# An antibody on the abasic site processing protein: a review of the interface

## The surface under the binder

The surface covered here is a strand edge flanked by loops, mixing greasy patches with charged residues of both signs. It belongs to an abasic site processing protein from Ruminococcus, possibly only one domain of it. Proteins of this family are known for linking covalently to abasic sites in single-stranded DNA. The binder is an antibody Fv, with a heavy chain (HC) and a light chain (LC). Structures and binding outcomes alike were computed, and nothing was measured.

Target sequence: MTDSWYRRRCVIPASWYYEWGYPVYDDDSRSITEHRNTKKVKFAIQTEGSDITYIAGLYRYEEHDGMQVPMFSVLTREAAGTVKDIHDRMPVILDKDNILEWIRPNGDPSAIVEKALSNMVFERAVDYPRFPPETITA

Starting design: VH: QVQLVQSGAEVKKPGSSVKVSCKASGYTFTDYSIHWVRQAPGQGLEWIGYIDPGDGYIEYNQNFKDKATITADESTNTAYMELSSLRSEDTAFYFCARNSPDSSYWGQGTTVTVSS VL: DIQLTQSPSSLSASVGDRVTMSCKSSQSILFRPDKKNYLAWYQQKPGKAPKLLIYWVSSLASGVPSRFSGSGSGTDFTLTISSLQPEDIATYYCHQSKYLSTFGGGTKLEIK

Backbone model:
């Protein structure tokens, strides 16, 4: 376990995040794209029932030009739920109610990661893949 | 300041190929997709496909999968569209465009004429 | 594919008239993560590239006169010109960019 795991946890709020995967059936679709004959496409992925997706991260300070700059990384896990149909990894997604415990210095990070959300909805990205600027590519 | 400048008009024989260029300036080329659109004489707009130069992702209109090949060259800030096996039905104006949700910049158009 | 059907295909009106035209989508163009319908309107004058007028159904693009407005919901969308001007002679296209960009067939607007 890194020092950041024990001491410097953060939350990255996003409107959604992106992941590359093959087109698959959803529960309401009768069409299929044969993924062996197609390339991966970009999906926008969001916490079910929420306008904000809370992504768990770790941060540390690095010196750049004599200043301390915070640098972060996204915590990832094995994909769960419908996300595993499009990719094998996903960010650790936090419930809003677990954010304070996640960032609290003396919190139990393992307990919070075990409560990570897996109820995600996804949709193929719109034709403007770098918009909006606050999205995250996992 | 954003400007898309396309290559000049082309006259081609049936069965040949043509490659149209679209040189972008005034913005970071890899931040935006380049779309290709055609318009046959007296007809409406028909989307051909796009390329995201940042990651190389390409999508095609199904009707153009076997007709068009879209590429980009980051070193020259230029997108290309090649049309193969030209037929008289491919006679049209061809536009490139840089689109975002709230803005759209278009090249001046390139006439491709296919005749024997 | 998402098909867009515009009506009427052509339309003639007098300067000062209120003009409306319709665009119907074969399926939803709502992008659920941002809750926006990715429906745009373009104006094209003869010999020119298309010009963006309206995006996200009702948002006015920069530099576009306020006599242009858009509305709609679901799969039914409308472009309105509140007081037609002589320079509005053009063909108008709706456009969706939710998935695999498509254009409507156009509405050609002429002045009587």
């Amino acid at each position: 376990m890194t020092d950041s795991w024990y001491r410097r946890r953060c939350v990255i709020p996003a409107s959604w995040y992106y992941e590359w995967g093959y087109p698959v059936y959803d529960d309401d679709s009768r069409s299929i794209t044969e993924h062996r004959n197609t390339k991966k496409v970009k999906f926008a992925i969001q916490t079910e029932g929420s306008d904000i997706t809370y992504i768990a991260g770790l941060y540390r300070y690095e010196e750049h030009d004599g200043m301390q700059v915070p640098m972060f990384s996204v915590l990832t896990r094995e994909a769960a739920g419908t996300v595993k149909d499009i990719h094998d990894r996903m960010p650790v997604i936090l419930d809003k109610d677990n954010i304070l415990e996640w960032i609290r210095p003396n919190g139990d990070p393992s307990a919070i990661v075990e409560k990570a959300l897996s109820n995600m909805v996804f949709e193929r990205a719109v034709d403007y893949p770098r918009f909006p600027p606050e999205t995250i590519t996992a | 300041q954003v400007q898309l400048v396309q290559s000049g008009a082309e006259v081609k024989k049936p069965g040949s190929s043509v490659k149209v260029s679209c040189k972008a300036s005034g913005y970071t080329f890899t931040d935006y997709s380049i779309h290709w659109v055609r318009q046959a004489p007296g007809q409406g707009l028909e989307w051909i496909g796009y390329i995201d130069p940042g990651d190389g992702y390409i999508e095609y209109n199904q009707n153009f999968k076997d007709k068009a090949t879209i590429t980009a060259d980051e070193s020259t800030n230029t997108a290309y569209m090649e049309l193969s096996s030209l037929r008289s039905e491919d006679t049209a104006f061809y536009f490139c465009a840089r689109n975002s949700p709230d803005s759209s910049y278009w090249g001046q158009g390139t006439t491709v004429t296919v005749s024997s | 594919d998402i098909q867009l059907t515009q009506s009427p295909s052509s339309l003639s009106a007098s300067v000062g008239d209120r003009v409306t035209m319709s665009c119907k989508s074969s399926q939803s163009i709502l992008f659920r993560p941002d809750k926006k319908n990715y429906l745009a309107w373009y104006q094209q004058k003869p010999g020119k590239a298309p010009k963006l007028l309206i995006y996200w159904v009702s948002s006015l693009a920069s530099g576009v006169p306020s006599r242009f407005s858009g509305s709609g919901s679901g799969t039914d969308f409308t472009l309105t010109i509140s007081s037609l001007q002589p320079e509005d002679i053009a063909t108008y296209y709706c456009h969706q960019s939710k998935y695999l960009s498509t254009f409507g067939g156009g509405t050609k607007l002429e002045i009587k």

Residues are numbered sequentially along each chain, not by an antibody scheme. On the target, strand residues Trp20, Val41, Lys42, Ala44, Ile45, Gln46, Val121, Phe122, Glu123 and Arg124 formed one part of the site. Trp16, Lys39, Lys40, Asp51 and the loop from Ala125 to Phe131 formed the rest. In the starting model, the LC lay over Trp16, Glu123 and Val126, while the HC reached Trp20, Lys39 and Arg130. Acidic HC residues faced target arginines, and LC lysines faced target acids.

## LC CDR3 and HC CDR1, near Arg124 and Pro129

Trial 1 made the edit LC Tyr99Leu, in CDR3, to the starting design. Scoring Tyr99Leu suggested better predicted binding to the target, and the edit was carried forward. Tyr99 had packed on the target's Arg124 and hydrogen-bonded to it; Leu99 kept only the packing. Elsewhere, HC Asp31, Tyr32 and Ser33 gained contacts with Arg130, Pro129 and Asp127, while HC Asp52, Asn99 and Pro101 each lost one. Leucine cannot replace the side-chain hydrogen bond, so the gain may have come from the rearranged HC contacts.

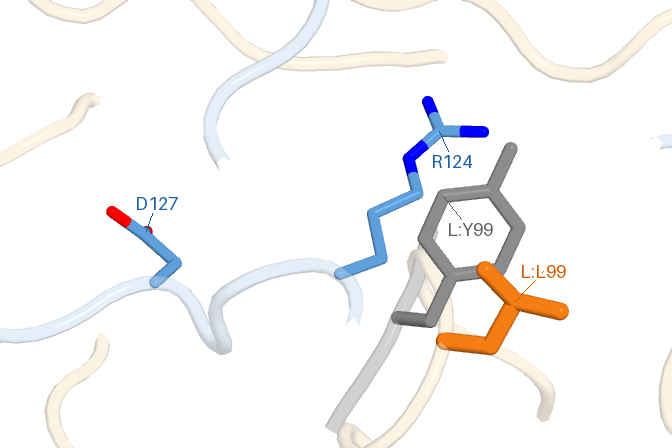
LC Tyr99Leu beside the target's Arg124 and Asp127, with the old side chain gray, the new one orange and the target residues blue. Here and below, any dashes link polar atoms that lie close in one sampled model; only those that persist from model to model count as bonds in the text.

Trial 2 made the edit HC Tyr32Arg, in CDR1, to the current lead. With Tyr32Arg introduced, the predicted verdict for binding was no clear change, and the edit was not kept. Tyr32 had packed on the target's Pro129, and Arg32 did the same. The model also lost the backbone hydrogen bond between HC Asp31 and Arg130, and the packing of HC Ser100 on Pro129. Both side chains are long enough to cover a proline, which may be why the exchange mattered little.

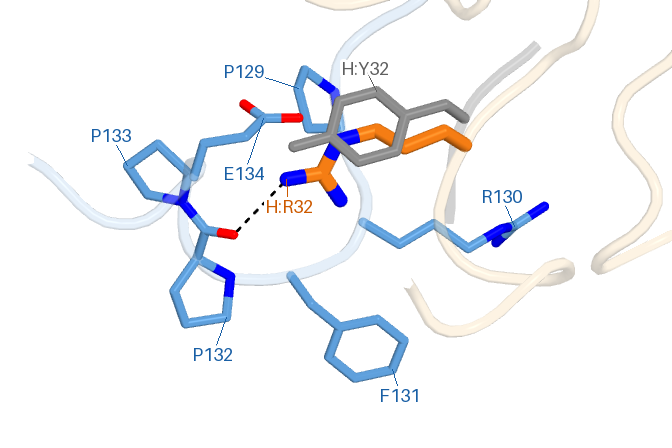
HC Tyr32Arg beside the target's Pro129, Arg130 and Phe131, with Pro132, Pro133 and Glu134 nearby.

## LC CDR1, over Glu123 and Tyr128

Trial 3 made the edit LC Arg32Ile, in CDR1, to the current lead. So, the Arg32Ile variant versus the current lead: the variant was predicted to bind far more weakly, and it was dropped. Arg32 had packed on the target's Glu123 and formed a salt bridge with it, while its backbone hydrogen-bonded to the same residue. Ile32 kept only the backbone bond. The likely reason is charge: isoleucine offers nothing to balance an acid.

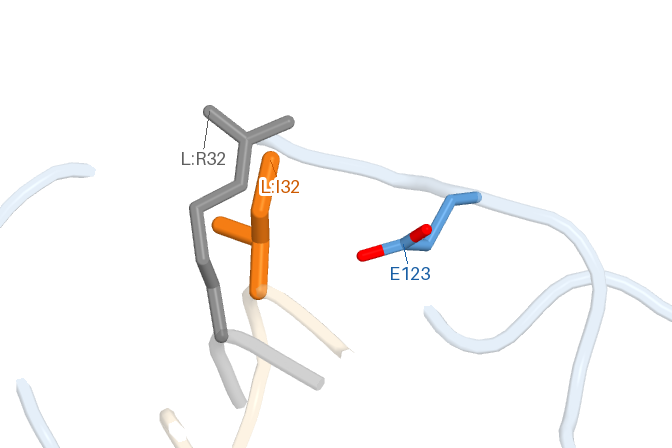
LC Arg32Ile facing the target's Glu123.

Trial 4 made the edit LC Tyr38Trp, also in CDR1, to the current lead. It seemed that the Tyr38Trp variant would bind the target more strongly than the current lead, as far as prediction can tell, and the edit was carried forward. Tyr38 had packed on the target's Val126; Trp38 packed on both Val126 and Tyr128. Nearby, LC Asp34 gained a hydrogen bond to Tyr128. Tryptophan's larger aromatic surface probably suited this greasy part of the loop.

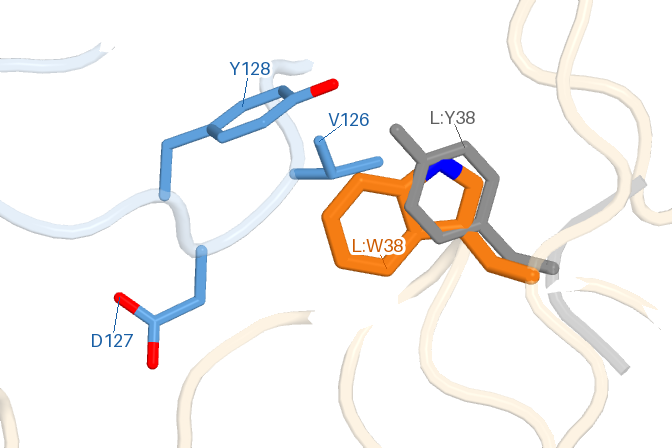
LC Tyr38Trp beside the target's Val126, Asp127 and Tyr128.

## HC CDR2 and both CDR1 loops, from strand to loop

Trial 5 made three edits together to the current lead: HC Asp52Lys and HC Glu59Arg, both in CDR2, and LC Phe31Asn, in CDR1. Scoring the trio suggested much poorer predicted binding to the target, and none of the edits was kept. Asp52 had formed a salt bridge with the target's Arg130, and Glu59 one with Arg124. Phe31 had packed across Trp16, Ala44, Glu123, Ala125 and Val126. The variant could not be placed reliably, so its new contacts are unknown. Two of the edits put positive charge opposite target arginines and the third removed an aromatic ring; any of these could have hurt, and the trial cannot separate them.

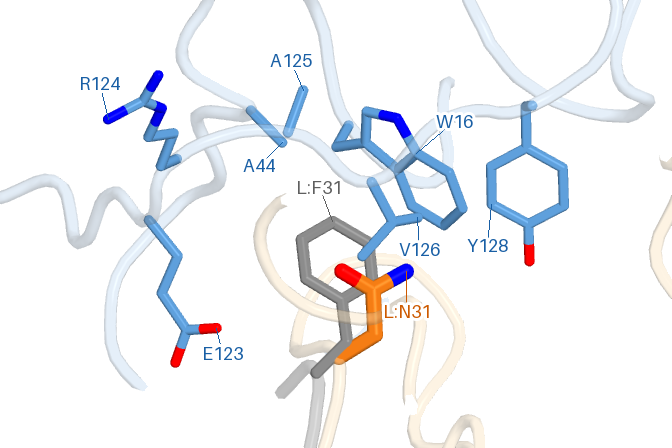
LC Phe31Asn, laid onto the earlier design's pose, among target residues including Trp16, Ala44, Glu123 and Val126.

Trial 6 made the edit HC Tyr32Arg again, this time to a current lead that carried LC Trp38. With Tyr32Arg introduced, the predicted verdict for binding was once more no clear change, and the lead stood. Tyr32 had packed on the target's Pro129, and so did Arg32. This time no other contacts were lost, which supports the earlier inference that either side chain can cover the proline.

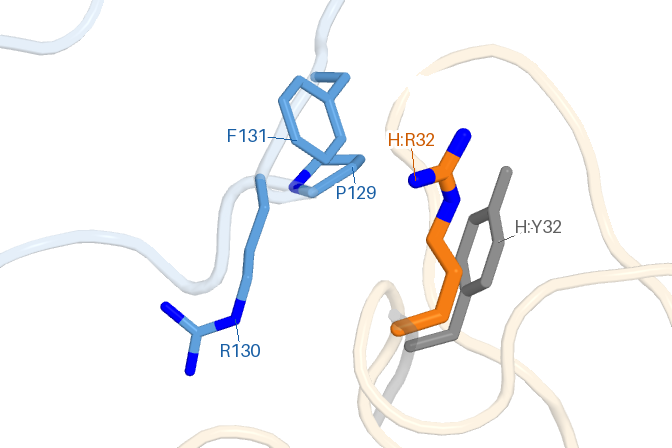
HC Tyr32Arg beside the target's Pro129, Arg130 and Phe131, in the design carrying LC Trp38.

Trial 7 made the edit LC Phe31Gly, in CDR1, to the current lead. So, the Phe31Gly variant versus the current lead: the variant was predicted to bind far more weakly, and it was dropped. Phe31 had rested against the target's Trp16, Ala44, Glu123, Ala125 and Val126. No trustworthy placement emerged for Gly31. Glycine has no side chain to fill that largely greasy space, which probably explains the large loss. Here the change stood alone, so position 31 appears to matter in its own right.

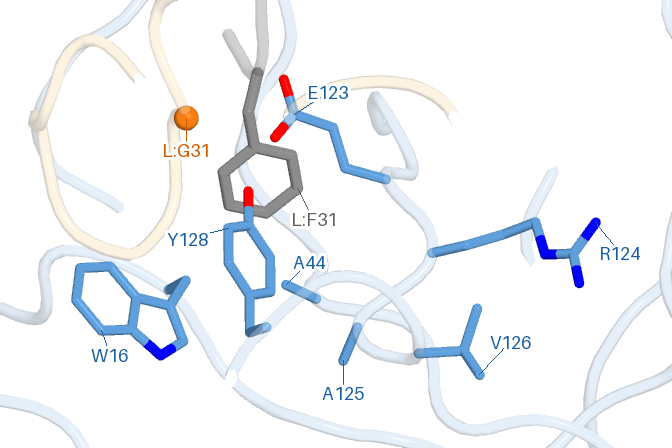
LC Phe31Gly among target residues including Trp16, Ala44, Glu123, Ala125 and Val126.

## LC CDR3, opposite Glu123

Trial 8 made the edit LC Lys98Leu, in CDR3, to the current lead. It seemed that the Lys98Leu variant would bind the target far less strongly than the current lead, by prediction, and the edit was not kept. Lys98 had formed a salt bridge with the target's Glu123. The arrangement around Leu98 was too uncertain to read any contacts from it. Leucine is uncharged, so the loss of charge pairing is the likeliest reason.

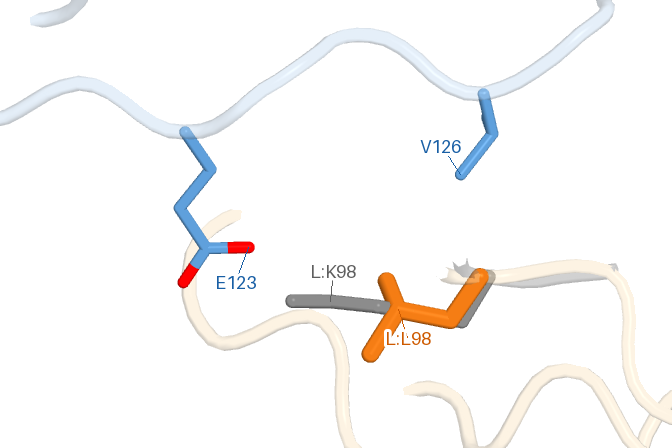
LC Lys98Leu, laid onto the earlier design's pose, near the target's Glu123 and Val126.

Trial 9 made the edit LC Lys98Trp, at the same position, to the same current lead. Scoring Lys98Trp suggested much poorer predicted binding to the target, and the lead was unchanged. The lysine's salt bridge with Glu123 was again what the edit put at risk, and the model gave no dependable view of what Trp98 touched instead. Tryptophan is large and aromatic but carries no charge, so added bulk apparently did not make up for the missing positive group.

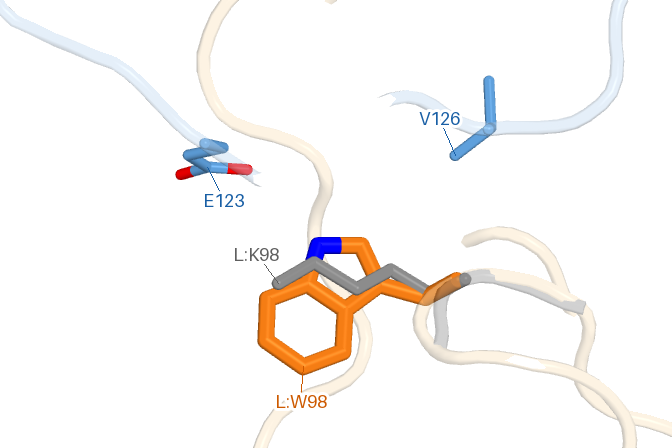
LC Lys98Trp, laid onto the earlier design's pose, near the target's Glu123 and Val126.

## HC CDR2 at Arg130, and LC CDR1 at the strands

Trial 10 made the edit HC Gly54Met, in CDR2, to the current lead. With Gly54Met introduced, the predicted verdict for binding was a large impairment, and the edit was not kept. Gly54 had made only marginal contact with the target's Arg130, whereas Met54 packed against it. The contacts therefore do not explain the result, since the side chain gained packing. One possibility is that the loop has little room for a bulky residue where glycine sat.

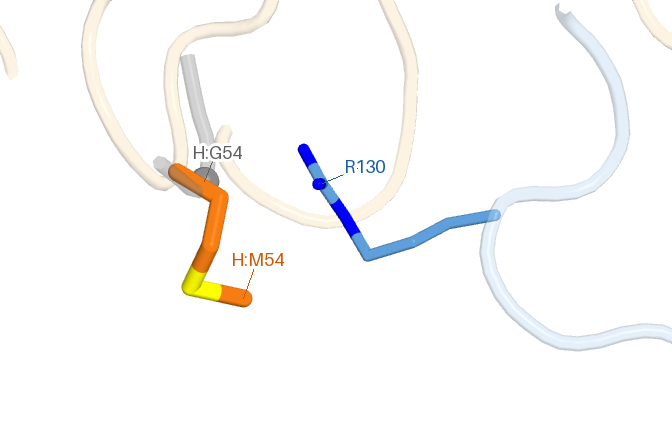
HC Gly54Met beside the target's Arg130.

Trial 11 made the edit LC Pro33Tyr, in CDR1, to the current lead. So, the Pro33Tyr variant versus the current lead: the variant was predicted to bind far more weakly, and it was dropped. Pro33 had packed on the target's Trp16, Gln46 and Glu123. Tyr33 could not be positioned with confidence, so what replaced those contacts is unclear. Tyrosine is larger than proline and brings a polar hydroxyl, either of which might have fitted poorly here.

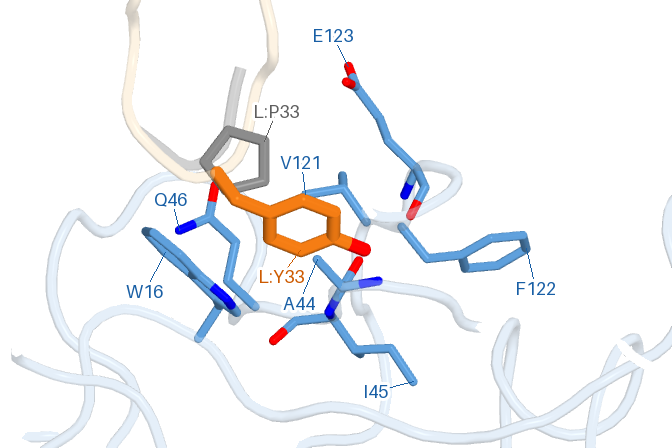
LC Pro33Tyr, laid onto the earlier design's pose, among target residues including Trp16, Gln46, Phe122 and Glu123.

Trial 12 made three LC edits together to the current lead: Pro33Phe and Asn37Ile, in CDR1, and Leu100Gly, in CDR3. It seemed that this triple variant would bind the target more strongly than the current lead, by prediction, and all three edits were carried forward. Pro33 had packed on Trp16, Gln46 and Glu123; Phe33 packed on Trp16, Ala44, Ile45, Gln46, Val121 and Phe122. Position 37 had no steady target contact before or after, and Leu100 gave up only a marginal touch on Arg124. HC Asp52 gained a salt bridge with Lys42 but also lay close to Asp127, a like charge. A greasy ring on a greasy strand patch is a plausible source of the gain, but the edits were never separated.

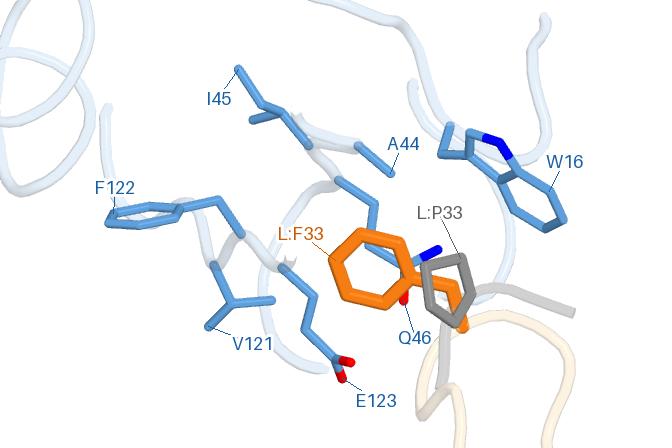
LC Pro33Phe among target residues including Trp16, Ala44, Ile45, Val121 and Phe122.

## HC CDR1, beside Pro129 and Arg130

Trial 13 made the edit HC Tyr32Leu, in CDR1, to the current lead. Scoring Tyr32Leu suggested essentially unchanged predicted binding to the target, and the edit was not kept. Tyr32 had packed on the target's Pro129, and Leu32 still did. Two contacts vanished elsewhere: the salt bridge between HC Asp52 and Lys42, and the packing of HC Ser100 on Pro129. Like tyrosine and arginine, leucine can cover the proline, so this spot seems to ask for little beyond some side-chain bulk.

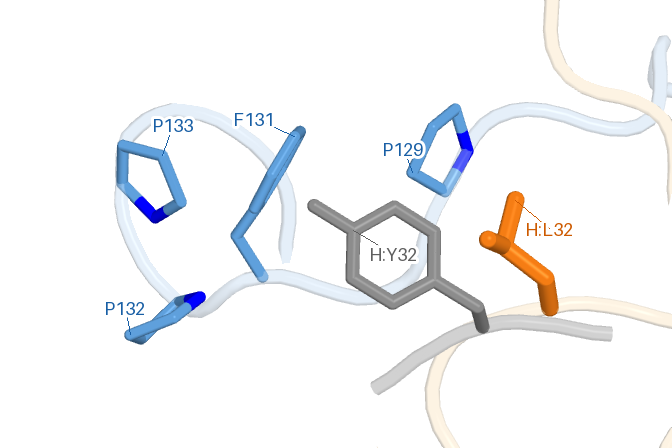
HC Tyr32Leu beside the target's Pro129, Phe131, Pro132 and Pro133.

Trial 14 made the edit HC Asp31Tyr, in CDR1, to the current lead. With Asp31Tyr introduced, the predicted verdict for binding was no clear change, and the lead stood. Asp31 had shared a backbone-to-backbone hydrogen bond with the target's Arg130 and packed on Phe131. Tyr31 kept both contacts. Because that hydrogen bond does not use the side chain, it could survive the exchange, which fits the flat result.

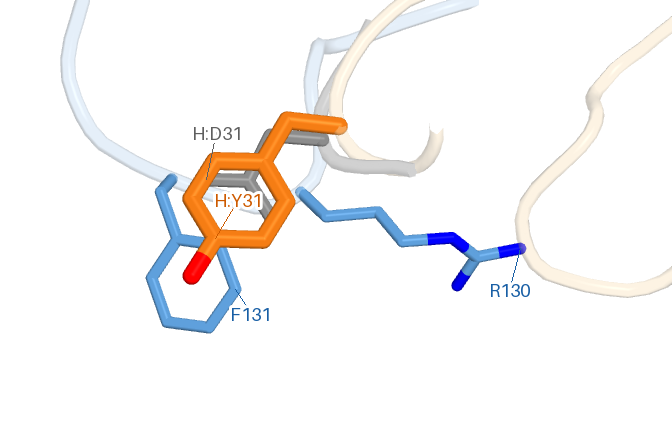
HC Asp31Tyr beside the target's Arg130 and Phe131.

## LC CDR1 and HC CDR2, from Trp16 to Lys42

Trial 15 made the edit LC Phe33Arg, in CDR1, to the current lead. So, the Phe33Arg variant versus the current lead: the variant was predicted to bind far more weakly, and it was dropped. Phe33 had packed on the target's Trp16, Ala44, Ile45, Gln46, Val121 and Phe122. Arg33 gave no reliable picture of its surroundings. A charged side chain is a poor match for a mostly greasy patch, which probably accounts for the loss.

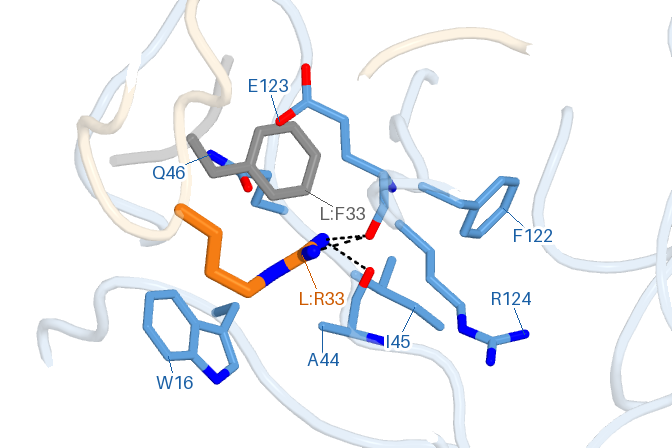
LC Phe33Arg among target residues including Trp16, Ala44, Ile45, Gln46 and Phe122.

Trial 16 made the edit LC Arg32Lys, in CDR1, to the current lead. It seemed that the Arg32Lys variant would bind the target about as strongly as the current lead, by prediction, and the edit was not kept. Arg32 had packed on Glu123, formed a salt bridge with it and hydrogen-bonded to it through the backbone. Lys32 kept the packing and the backbone bond, though the salt bridge was no longer seen. Lysine still carries positive charge near the acid, which may be why it was tolerated where isoleucine was not.

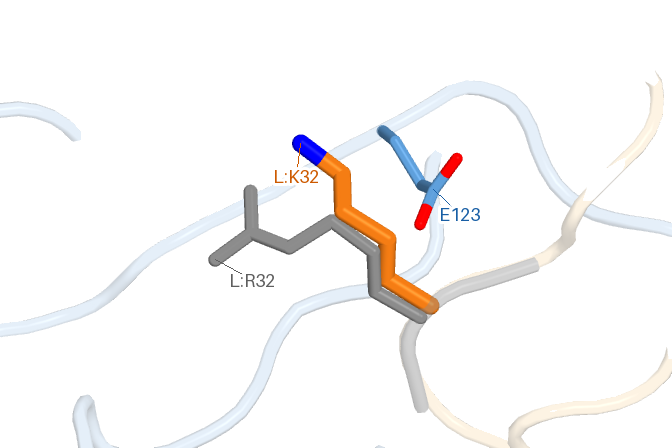
LC Arg32Lys facing the target's Glu123.

Trial 17 made the edit HC Asp55Asn, in CDR2, to the current lead. Scoring Asp55Asn suggested essentially unchanged predicted binding to the target, and the lead was kept. Asp55 had formed salt bridges with Lys42 and Arg130; Asn55 made only slight contact with Trp20 and Arg130. HC Asp52 also lost its salt bridge with Lys42, and LC Asp34 its packing on Tyr128. Asparagine is similar in size but uncharged, so the charge at position 55 seems to have contributed little to the prediction, though the lost contacts alone would have suggested otherwise.

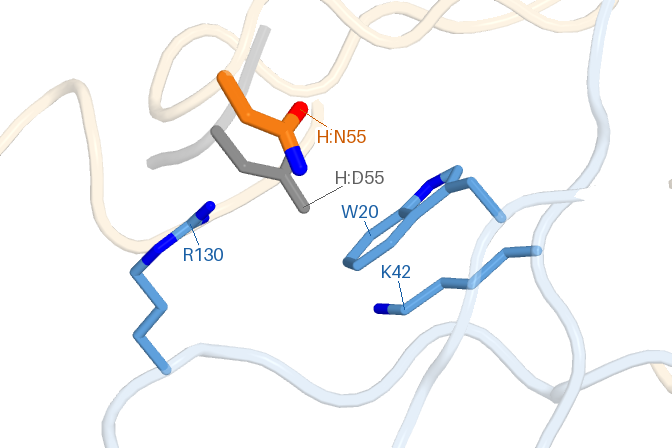
HC Asp55Asn beside the target's Trp20, Lys42 and Arg130.

## The final design

The best design overall was the one reached in trial 12. It carries LC Pro33Phe, Asn37Ile, Tyr38Trp, Tyr99Leu and Leu100Gly, with the HC unchanged. It was predicted to bind far better than the starting design, and its modelled interface is held with moderate confidence.

Final design: VH: QVQLVQSGAEVKKPGSSVKVSCKASGYTFTDYSIHWVRQAPGQGLEWIGYIDPGDGYIEYNQNFKDKATITADESTNTAYMELSSLRSEDTAFYFCARNSPDSSYWGQGTTVTVSS VL: DIQLTQSPSSLSASVGDRVTMSCKSSQSILFRFDKKIWLAWYQQKPGKAPKLLIYWVSSLASGVPSRFSGSGSGTDFTLTISSLQPEDIATYYCHQSKLGSTFGGGTKLEIK

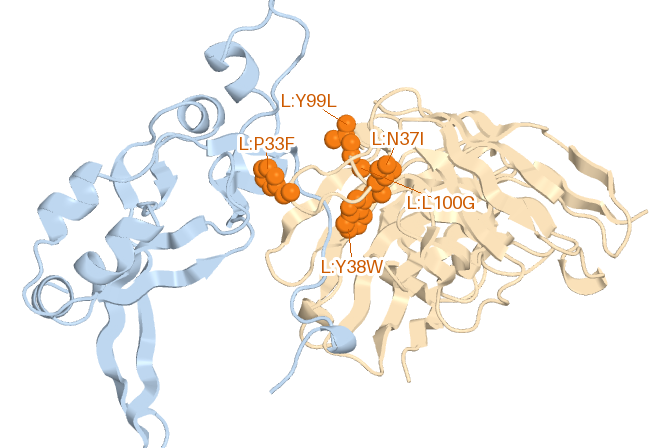
The whole final complex, with the target pale blue, the binder pale orange and the side chains that differ from the start as orange spheres.

## What this target wants from a binder

The predictions favor an LC that carries most of the interface. Position 31 favors phenylalanine against Trp16, Ala44 and Val126; glycine there was costly. Position 33 appears to favor phenylalanine against the strand patch, though that edit arrived with two others. Arginine fared badly there, as did tyrosine when tried in place of the original proline. Position 38 favors tryptophan over tyrosine, and position 99 leucine over tyrosine.

Glu123 calls for positive charge. Position 32 accepted arginine or lysine but not isoleucine, and position 98 favored lysine over leucine or tryptophan. On the HC, acids at 52 and 59 face target arginines and are best kept, although their reversal was tested only alongside the loss of LC Phe31. Glycine at 54 is also best left alone, for reasons the contacts do not show.

HC positions 31, 32 and 55 tolerated the changes tried, so they offer room for other design goals. The separate effects of LC Asn37Ile and Leu100Gly remain unknown. What the predictions advise against is removing the LC's positive charges near Glu123, placing charge in the greasy strand patch, or stripping away the aromatic ring at LC 31.